The target was a DUF6415 family natural product biosynthesis protein from Streptomyces.

Target sequence: MSHSTEHHPGTQHLEQLLAEAADATGILPTIDRCTEMRDQLRAAIRQLSEQVRRQQDNAAPDTREWQRYEQALLQAQGALTGSLGLGLRSAALHVQTLGEAVEVLAGCIAEG

Starting nanobody, numbered sequentially along the chain: EVQLVESGGGLVQAGGSLRLSCVASGISLLSSVVAWYRQPPGNERDWVATIKDGKPYYADSVKGRFTVSRDNAKNTLYLQMNSLEPEDTATYYCWDSYNFIWGQGTLVTVSS

Here is the predicted structure of the unmutated complex.
């Protein structure tokens, strides 16, 4: 929770979205809610990936720093190519996978 | 449409050589950071080599044996693999980090 930084609706909504995504395979959201979450999480992944890539460009590919960022970006790309699938459980799993990708990207940004 | 298509894989005896190609369409490889990855059977994808800012970089396991290069006129990334070992057996993938895309892969099998 961002205590010392300016609290924006986008930051609060992302934190709430990630908490819901993490719990999605417990009490399954509706298909409509999974669709909303998917769209919001995909947007976050694209935005955060761009920032991680900019940080990555400051390092050389044969360094641990570059490879750590690269692994996060590869996870994010993998999550973006998935789909809600045909059922509620597959939709929930997809949303959870997208949320995990966002958290990994955010961790990279916080460290840089 | 942006596409990466790998070719050149096959069966080769240990100690042998192969040259892989990755042809890009819809993008210019000159303006991107491009890499080779490989996925051994039953394992995760591992980084092999990257060209960044015109310079090649290699994983320790392939240094001295593999050479990555790029032909800008043909918009093609190459991987020359020499002194092949059974541990090099994998599906080899081309990756474009700026455009966030993989190729389909080409299988390399190194027999002892």
């Amino acid at each position: 929770m961002s205590h010392s930084t300016e609290h924006h609706p986008g930051t609060q909504h992302l934190e709430q979205l990630l908490a819901e995504a993490a719990d999605a395979t417990g009490i399954l959201p509706t298909i409509d809610r999974c669709t909303e979450m998917r769209d919001q999480l995909r947007a976050a992944i694209r935005q955060l990936s761009e920032q991680v890539r900019r940080q990555q460009d400051n390092a050389a590919p044969d360094t641990r720093e570059w490879q750590r960022y690269e692994q996060a970006l590869l996870q994010a790309q993998g999550a973006l190519t998935g789909s809600l699938g045909l059922g509620l459980r597959s939709a929930a799993l997809h949303v959870q996978t997208l949320g995990e990708a966002v958290e990994v990207l955010a961790g990279c940004i916080a460290e840089g | 449409e942006v596409q990466l298509v790998e070719s050149g894989g096959g069966l080769v005896q240990a100690g042998g050589s192969l040259r892989l190609s990755c042809v890009a369409s819809g993008i210019s490889l000159l303006s991107s950071v491009v890499a080779w990855y490989r996925q051994p059977p039953g394992n995760e994808r591992d980084w092999v080599a990257t060209i960044k800012d015109g310079k090649p970089y290699y994983a320790d396991s392939v240094k001295g044996r593999f050479t990555v290069s790029r032909d800008n006129a043909k918009n093609t990334l190459y991987l020359q693999m020499n002194s092949l070992e059974p541990e090099d057996t994998a599906t080899y993938y081309c990756w474009d980090s700026y455009n966030f895309i993989w190729g389909q892969g080409t299988l390399v099998t190194v027999s002892s």

All structures and outcomes described here came from computation, and none was measured in an experiment.

## Trial 1: Y98M and F100V

With Y98M and F100V, both in the CDR3 loop, the binder was predicted to bind far more weakly than the starting design, which remained the baseline. Its Tyr98 had rested against target Arg53 and hydrogen-bonded to Asp57, while its Phe100 lay across the target's helical residues Ser49, Leu73, Ala76, Gln77 and Leu80. Methionine lacks tyrosine's hydroxyl, which may have mattered, but the variant had no reliable pose and neither mutation could be singled out.

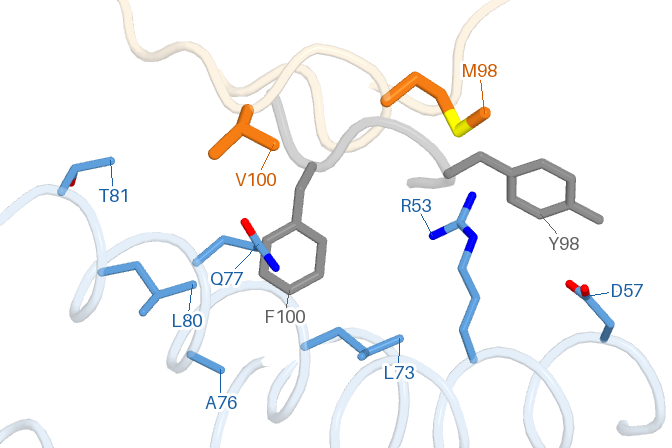
Y98M and F100V near target Arg53, Asp57, Leu73 and Gln77, with old side chains gray, new ones orange and target residues blue. These views use one predicted model apiece and draw its polar contacts as dashes; some don't hold up in repeat predictions, and the text doesn't count them.

## Trial 2: Y57F

The CDR2 mutation Y57F weakened predicted binding and was dropped. Binder Tyr57 had sat against Ala60, Pro61 and Asp62 in a target loop. Phenylalanine keeps the ring and removes only the hydroxyl, suggesting that a polar tip suited this partly acidic loop, though the variant could not be placed with confidence.

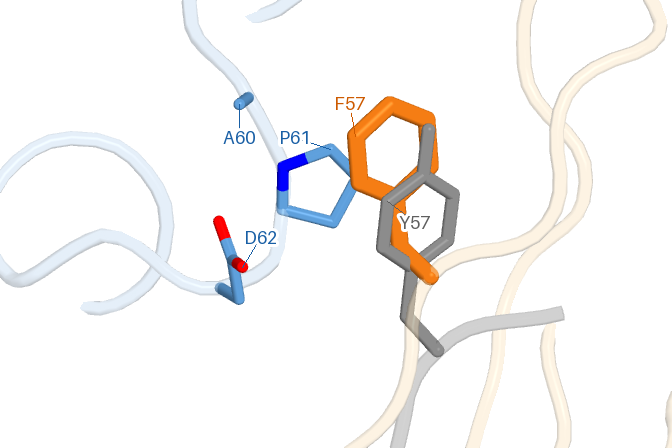
Y57F beside target Ala60, Pro61 and Asp62.

## Trial 3: L29F

A binder carrying L29F in CDR1 was predicted to bind more weakly, so the baseline stood. Leu29 had made no consistent contact with the target, and the variant's pose was uncertain. The contacts did not explain this result.

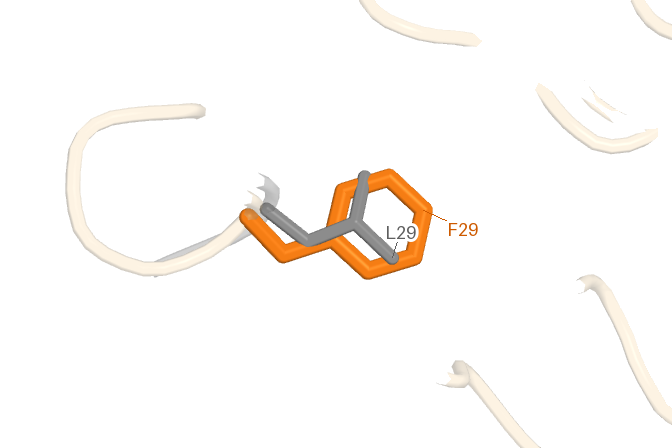
L29F, with no target residue near enough to be drawn.

## Trial 4: S97Q and F100L

Pairing S97Q with F100L in CDR3 gave weaker predicted binding, and the pair was set aside. Binder Ser97 had only grazed target Arg53 and Glu70, whereas Phe100 had covered the patch around target Leu73. One side chain grew as the other shrank, and this trial alone, with no dependable pose, could not separate their effects.

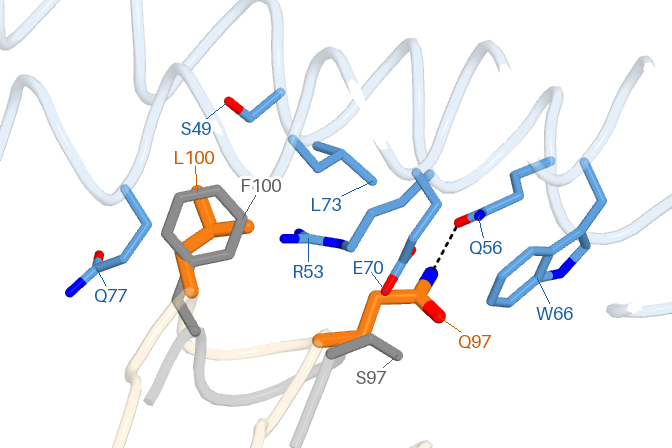
S97Q and F100L among target Arg53, Gln56, Glu70, Leu73 and Gln77.

## Trial 5: K52V and Y98D

The variant with K52V and Y98D was predicted to bind far more weakly and was discarded. Binder Lys52, in CDR2, had hydrogen-bonded to the backbone of target Asp57 and leaned on Pro61 and Trp66, and Tyr98 had bonded to the same aspartate. Removing a positive charge and adding a negative one near that acid was plausibly unfavorable, although no trustworthy pose emerged to show it.

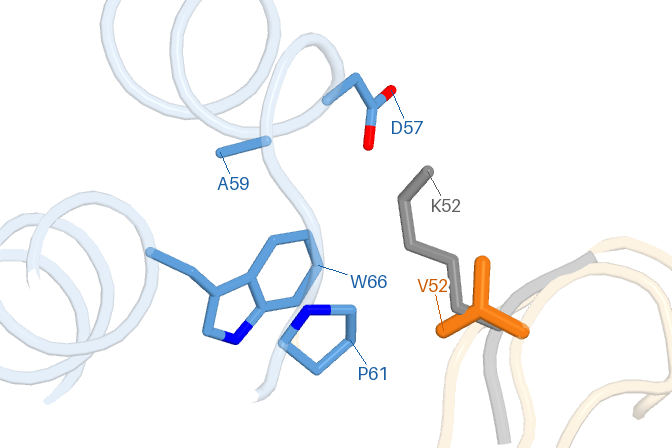
K52V near target Asp57, Ala59, Pro61 and Trp66, with the variant overlaid on the earlier design's pose.

## Trial 6: S97V

S97V made predicted binding much weaker, leaving the baseline unchanged. The binder's small serine had sat just within reach of target Arg53 and Glu70. Branched, nonpolar valine may have crowded these charged residues without offering a hydrogen bond, but its placement was unresolved.

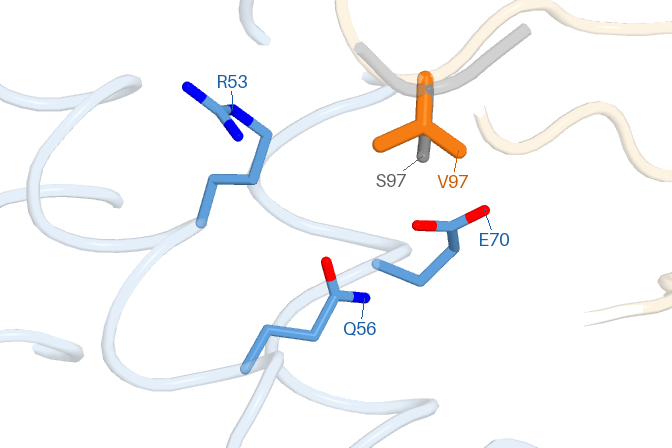
S97V near target Arg53, Gln56 and Glu70, with the variant overlaid on the earlier design's pose.

## Trial 7: Y98R

With Y98R, the binder was expected to bind more weakly, and the mutation was not kept. Tyr98 had touched both Arg53 and Asp57 of the target. An arginine could in principle pair with the aspartate, but it would also replace an aromatic ring with a like charge beside Arg53. Without a reliable pose, that explanation remained an inference.

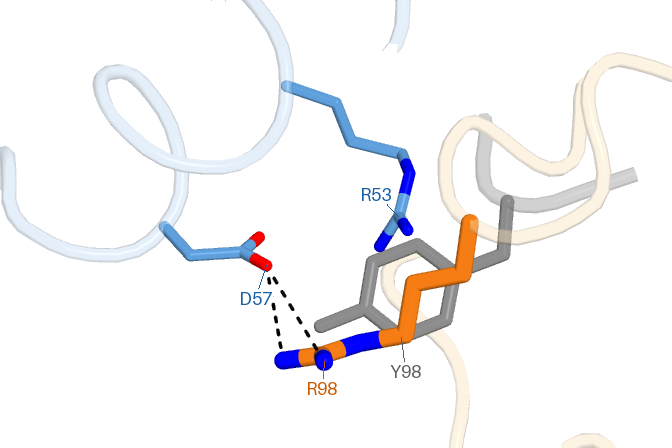
Y98R beside target Arg53 and Asp57.

## Trial 8: F100L

The design with F100L alone was predicted to bind far more tightly and became the baseline. Binder Leu100 kept target Leu73 and Gln77 but gave up Ser49, Ala76 and Leu80, while binder Trp95 gained contact with Leu73. The smaller hydrophobic side chain may have let CDR3 settle better against the helix, with fit counting for more than reach. This also pointed to S97Q as the likely liability in trial 4.

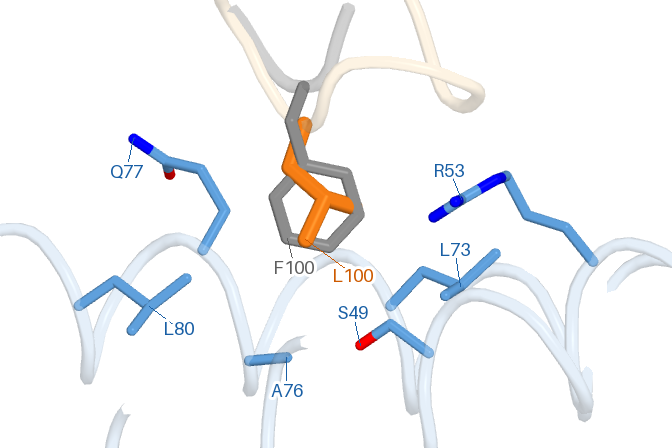
F100L among target Ser49, Leu73, Ala76, Gln77 and Leu80.

## Trial 9: Y57F and Y98W

Adding Y57F and Y98W to the new baseline weakened predicted binding greatly, and neither was retained. Binder Tyr57 had lain on the target's Pro61 loop, and Tyr98 had hydrogen-bonded to target Asp57. Both replacements were aromatic but lacked the hydroxyl, and tryptophan added bulk. The pose was uncertain, and the loss could not be divided between them.

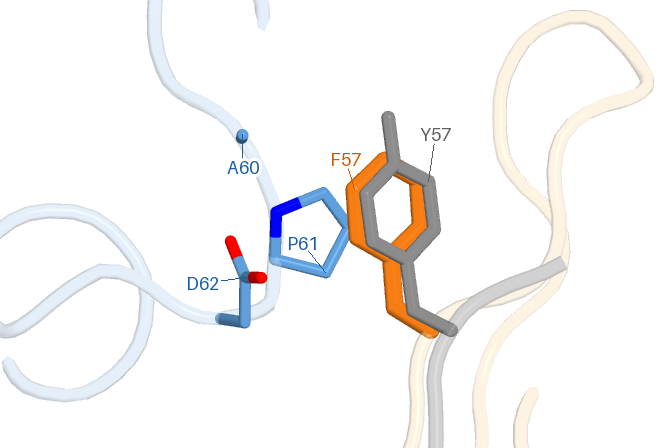
Y57F next to target Ala60, Pro61 and Asp62.

## Trial 10: L29F and Y57F

Together, L29F and Y57F gave a binder predicted to bind far more weakly, so the baseline held. Of the two original residues, only Tyr57 had steadily touched the target, and the variant found no convincing pose. Each mutation had been unfavorable alone in the starting design, so both may have contributed.

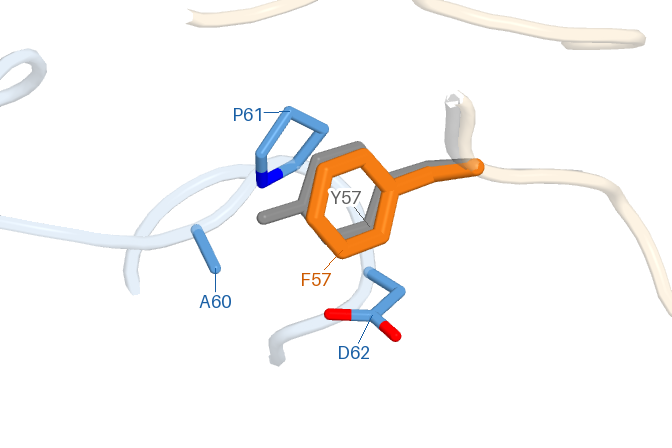
Y57F near target Ala60, Pro61 and Asp62, with the variant overlaid on the earlier design's pose.

## Trial 11: Y57F

Y57F by itself, now on the Leu100 baseline, gave much weaker predicted binding and was rejected. Binder Phe57 still met target Ala60 and Pro61 but no longer Asp62. The binder also shifted, and its Val33 and Lys52 both lost target Trp66. The hydroxyl therefore seemed to help position this side of the interface, even though no hydrogen bond had been identified for it.

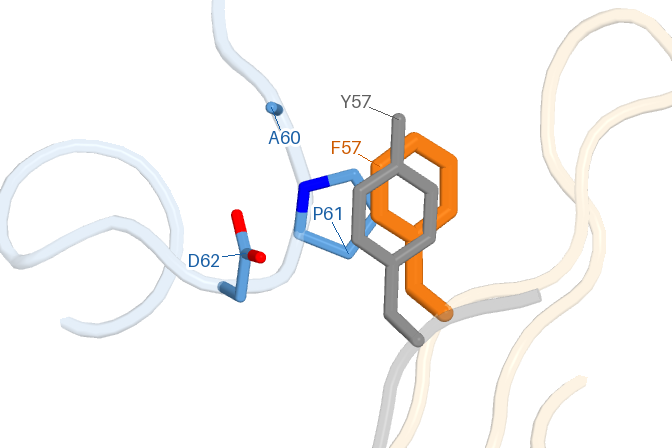
Y57F against the target loop of Ala60, Pro61 and Asp62.

## Trial 12: S97L

The S97L variant was predicted to bind far more weakly and went no further. Binder Ser97 had brushed target Arg53, Gln56, Glu70 and Leu73, but Leu97 lay against Leu14, Ala44 and Gln47 in a different pose altogether. As with valine, the mostly polar original site appeared to accommodate a purely hydrophobic side chain poorly.

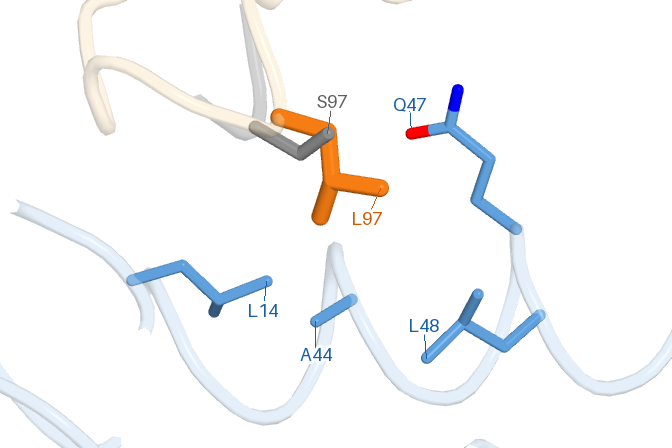
S97L near target Leu14, Ala44, Gln47 and Leu48, with the old binder overlaid on the new pose.

## Trial 13: L29F and S97R

With L29F and S97R, the binder was predicted to bind more tightly, and both mutations joined F100L in the baseline. Where serine had hardly reached the target, Arg97 formed a salt bridge with Asp57, a hydrogen bond to Gln56 and a backbone hydrogen bond to Arg53, and also lay against Trp66 and Leu73. Binder Tyr37 lost its packing against target Glu70 but kept their hydrogen bond.

Arginine's long stem and charged tip plausibly served both the nonpolar and polar parts of this site. Binder Phe29, like the leucine before it, had no lasting target contact. The contacts thus suggested a role for S97R, but it was not tested alone, and the gain belonged to the pair.

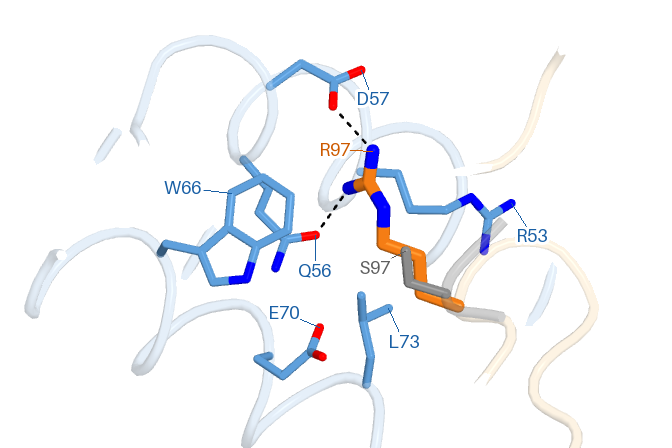
S97R among target Arg53, Gln56, Asp57, Trp66, Glu70 and Leu73.

## Trial 14: W95F

Predicted binding became far weaker with W95F in CDR3, so tryptophan stayed. Binder Trp95 had hydrogen-bonded to target Glu70 while pressing against Leu73, Leu74 and Gln77. Phenylalanine has a smaller ring and no side-chain hydrogen-bond donor. Either difference could have mattered, and the variant's pose was too uncertain to say which.

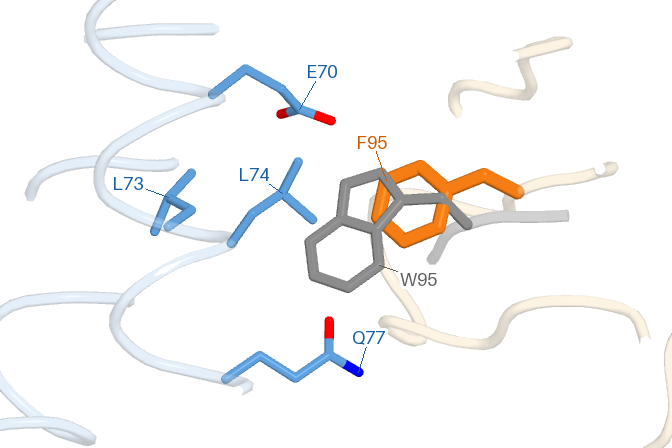
W95F beside target Glu70, Leu73, Leu74 and Gln77.

## Trial 15: K52V

A binder with K52V was predicted to bind far more weakly than the baseline and was dropped. Lys52 had held the backbone of target Asp57 and lain along Pro61 and Trp66, whereas Val52 only skimmed Pro61. Binder Val33, Trp47 and Arg97 also lost packing against target Trp66, Asp62 and Arg53, respectively. Binder Tyr37 regained its packing on Glu70, and Tyr98 its hydrogen bond to Asp57, but these did not compensate. Lysine's reach and amino group apparently supported the neighboring contacts as well as its own.

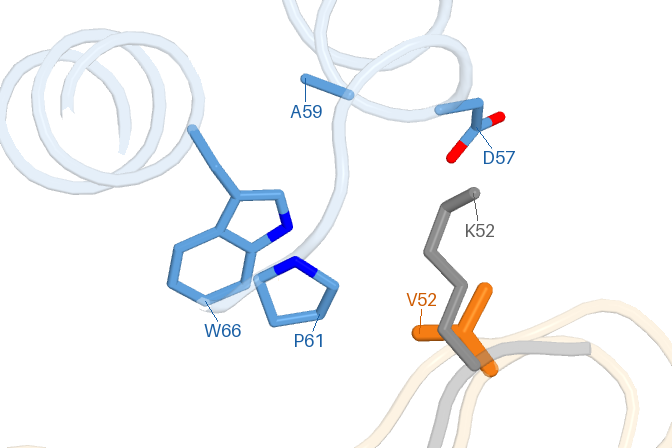
K52V beside target Asp57, Ala59, Pro61 and Trp66.

## Trial 16: Y57V

Y57V led to much weaker predicted binding, and the baseline was kept. Valine removed both the ring and the hydroxyl of the residue that had covered target Ala60, Pro61 and Asp62. No reliable pose resulted, but the outcome agreed with Y57F in suggesting that this loop preferred the whole tyrosine.

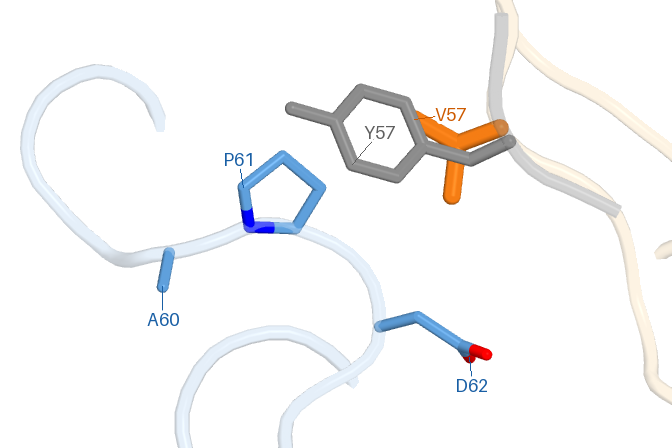
Y57V beside target Ala60, Pro61 and Asp62.

## The design and the target's preferences

The best design carried L29F, S97R and F100L, had a confidently modelled interface, and was predicted to bind far more tightly than the start.

Final sequence: EVQLVESGGGLVQAGGSLRLSCVASGISFLSSVVAWYRQPPGNERDWVATIKDGKPYYADSVKGRFTVSRDNAKNTLYLQMNSLEPEDTATYYCWDRYNLIWGQGTLVTVSS

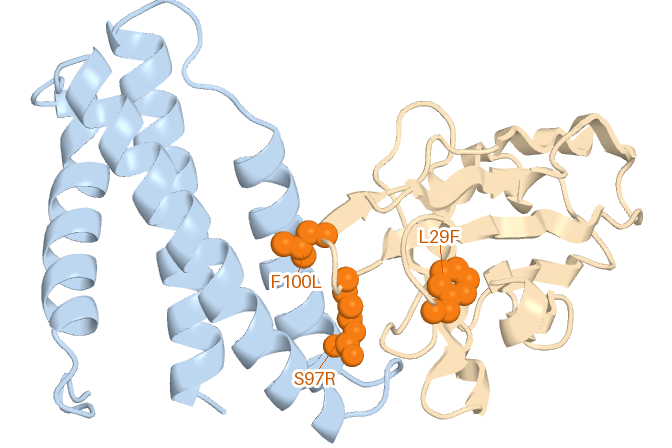
The whole final complex, with the target pale blue, the binder pale orange and the side chains changed by L29F, S97R and F100L as orange spheres.

The predictions favored a binder that held both the target's Pro61 loop and the helices beside it. At the loop, this meant tyrosine at binder position 57 and a long, hydrogen-bonding lysine at 52. On the helices, it meant tryptophan at 95 to combine packing with a bond to target Glu70, tyrosine at 98 against target Arg53, and leucine in preference to phenylalanine at 100. Arginine at 97, reaching target Gln56 and Asp57, was favored in company with Phe29. Binder Val33, Tyr37, Trp47, Thr50 and Trp102 completed the interface but were never varied.

The predictions argued against valine, leucine and probably glutamine at 97, against shrinking Lys52 or Trp95, and against replacing Tyr57 or Tyr98. At binder position 57, even losing the hydroxyl was enough to weaken predicted binding.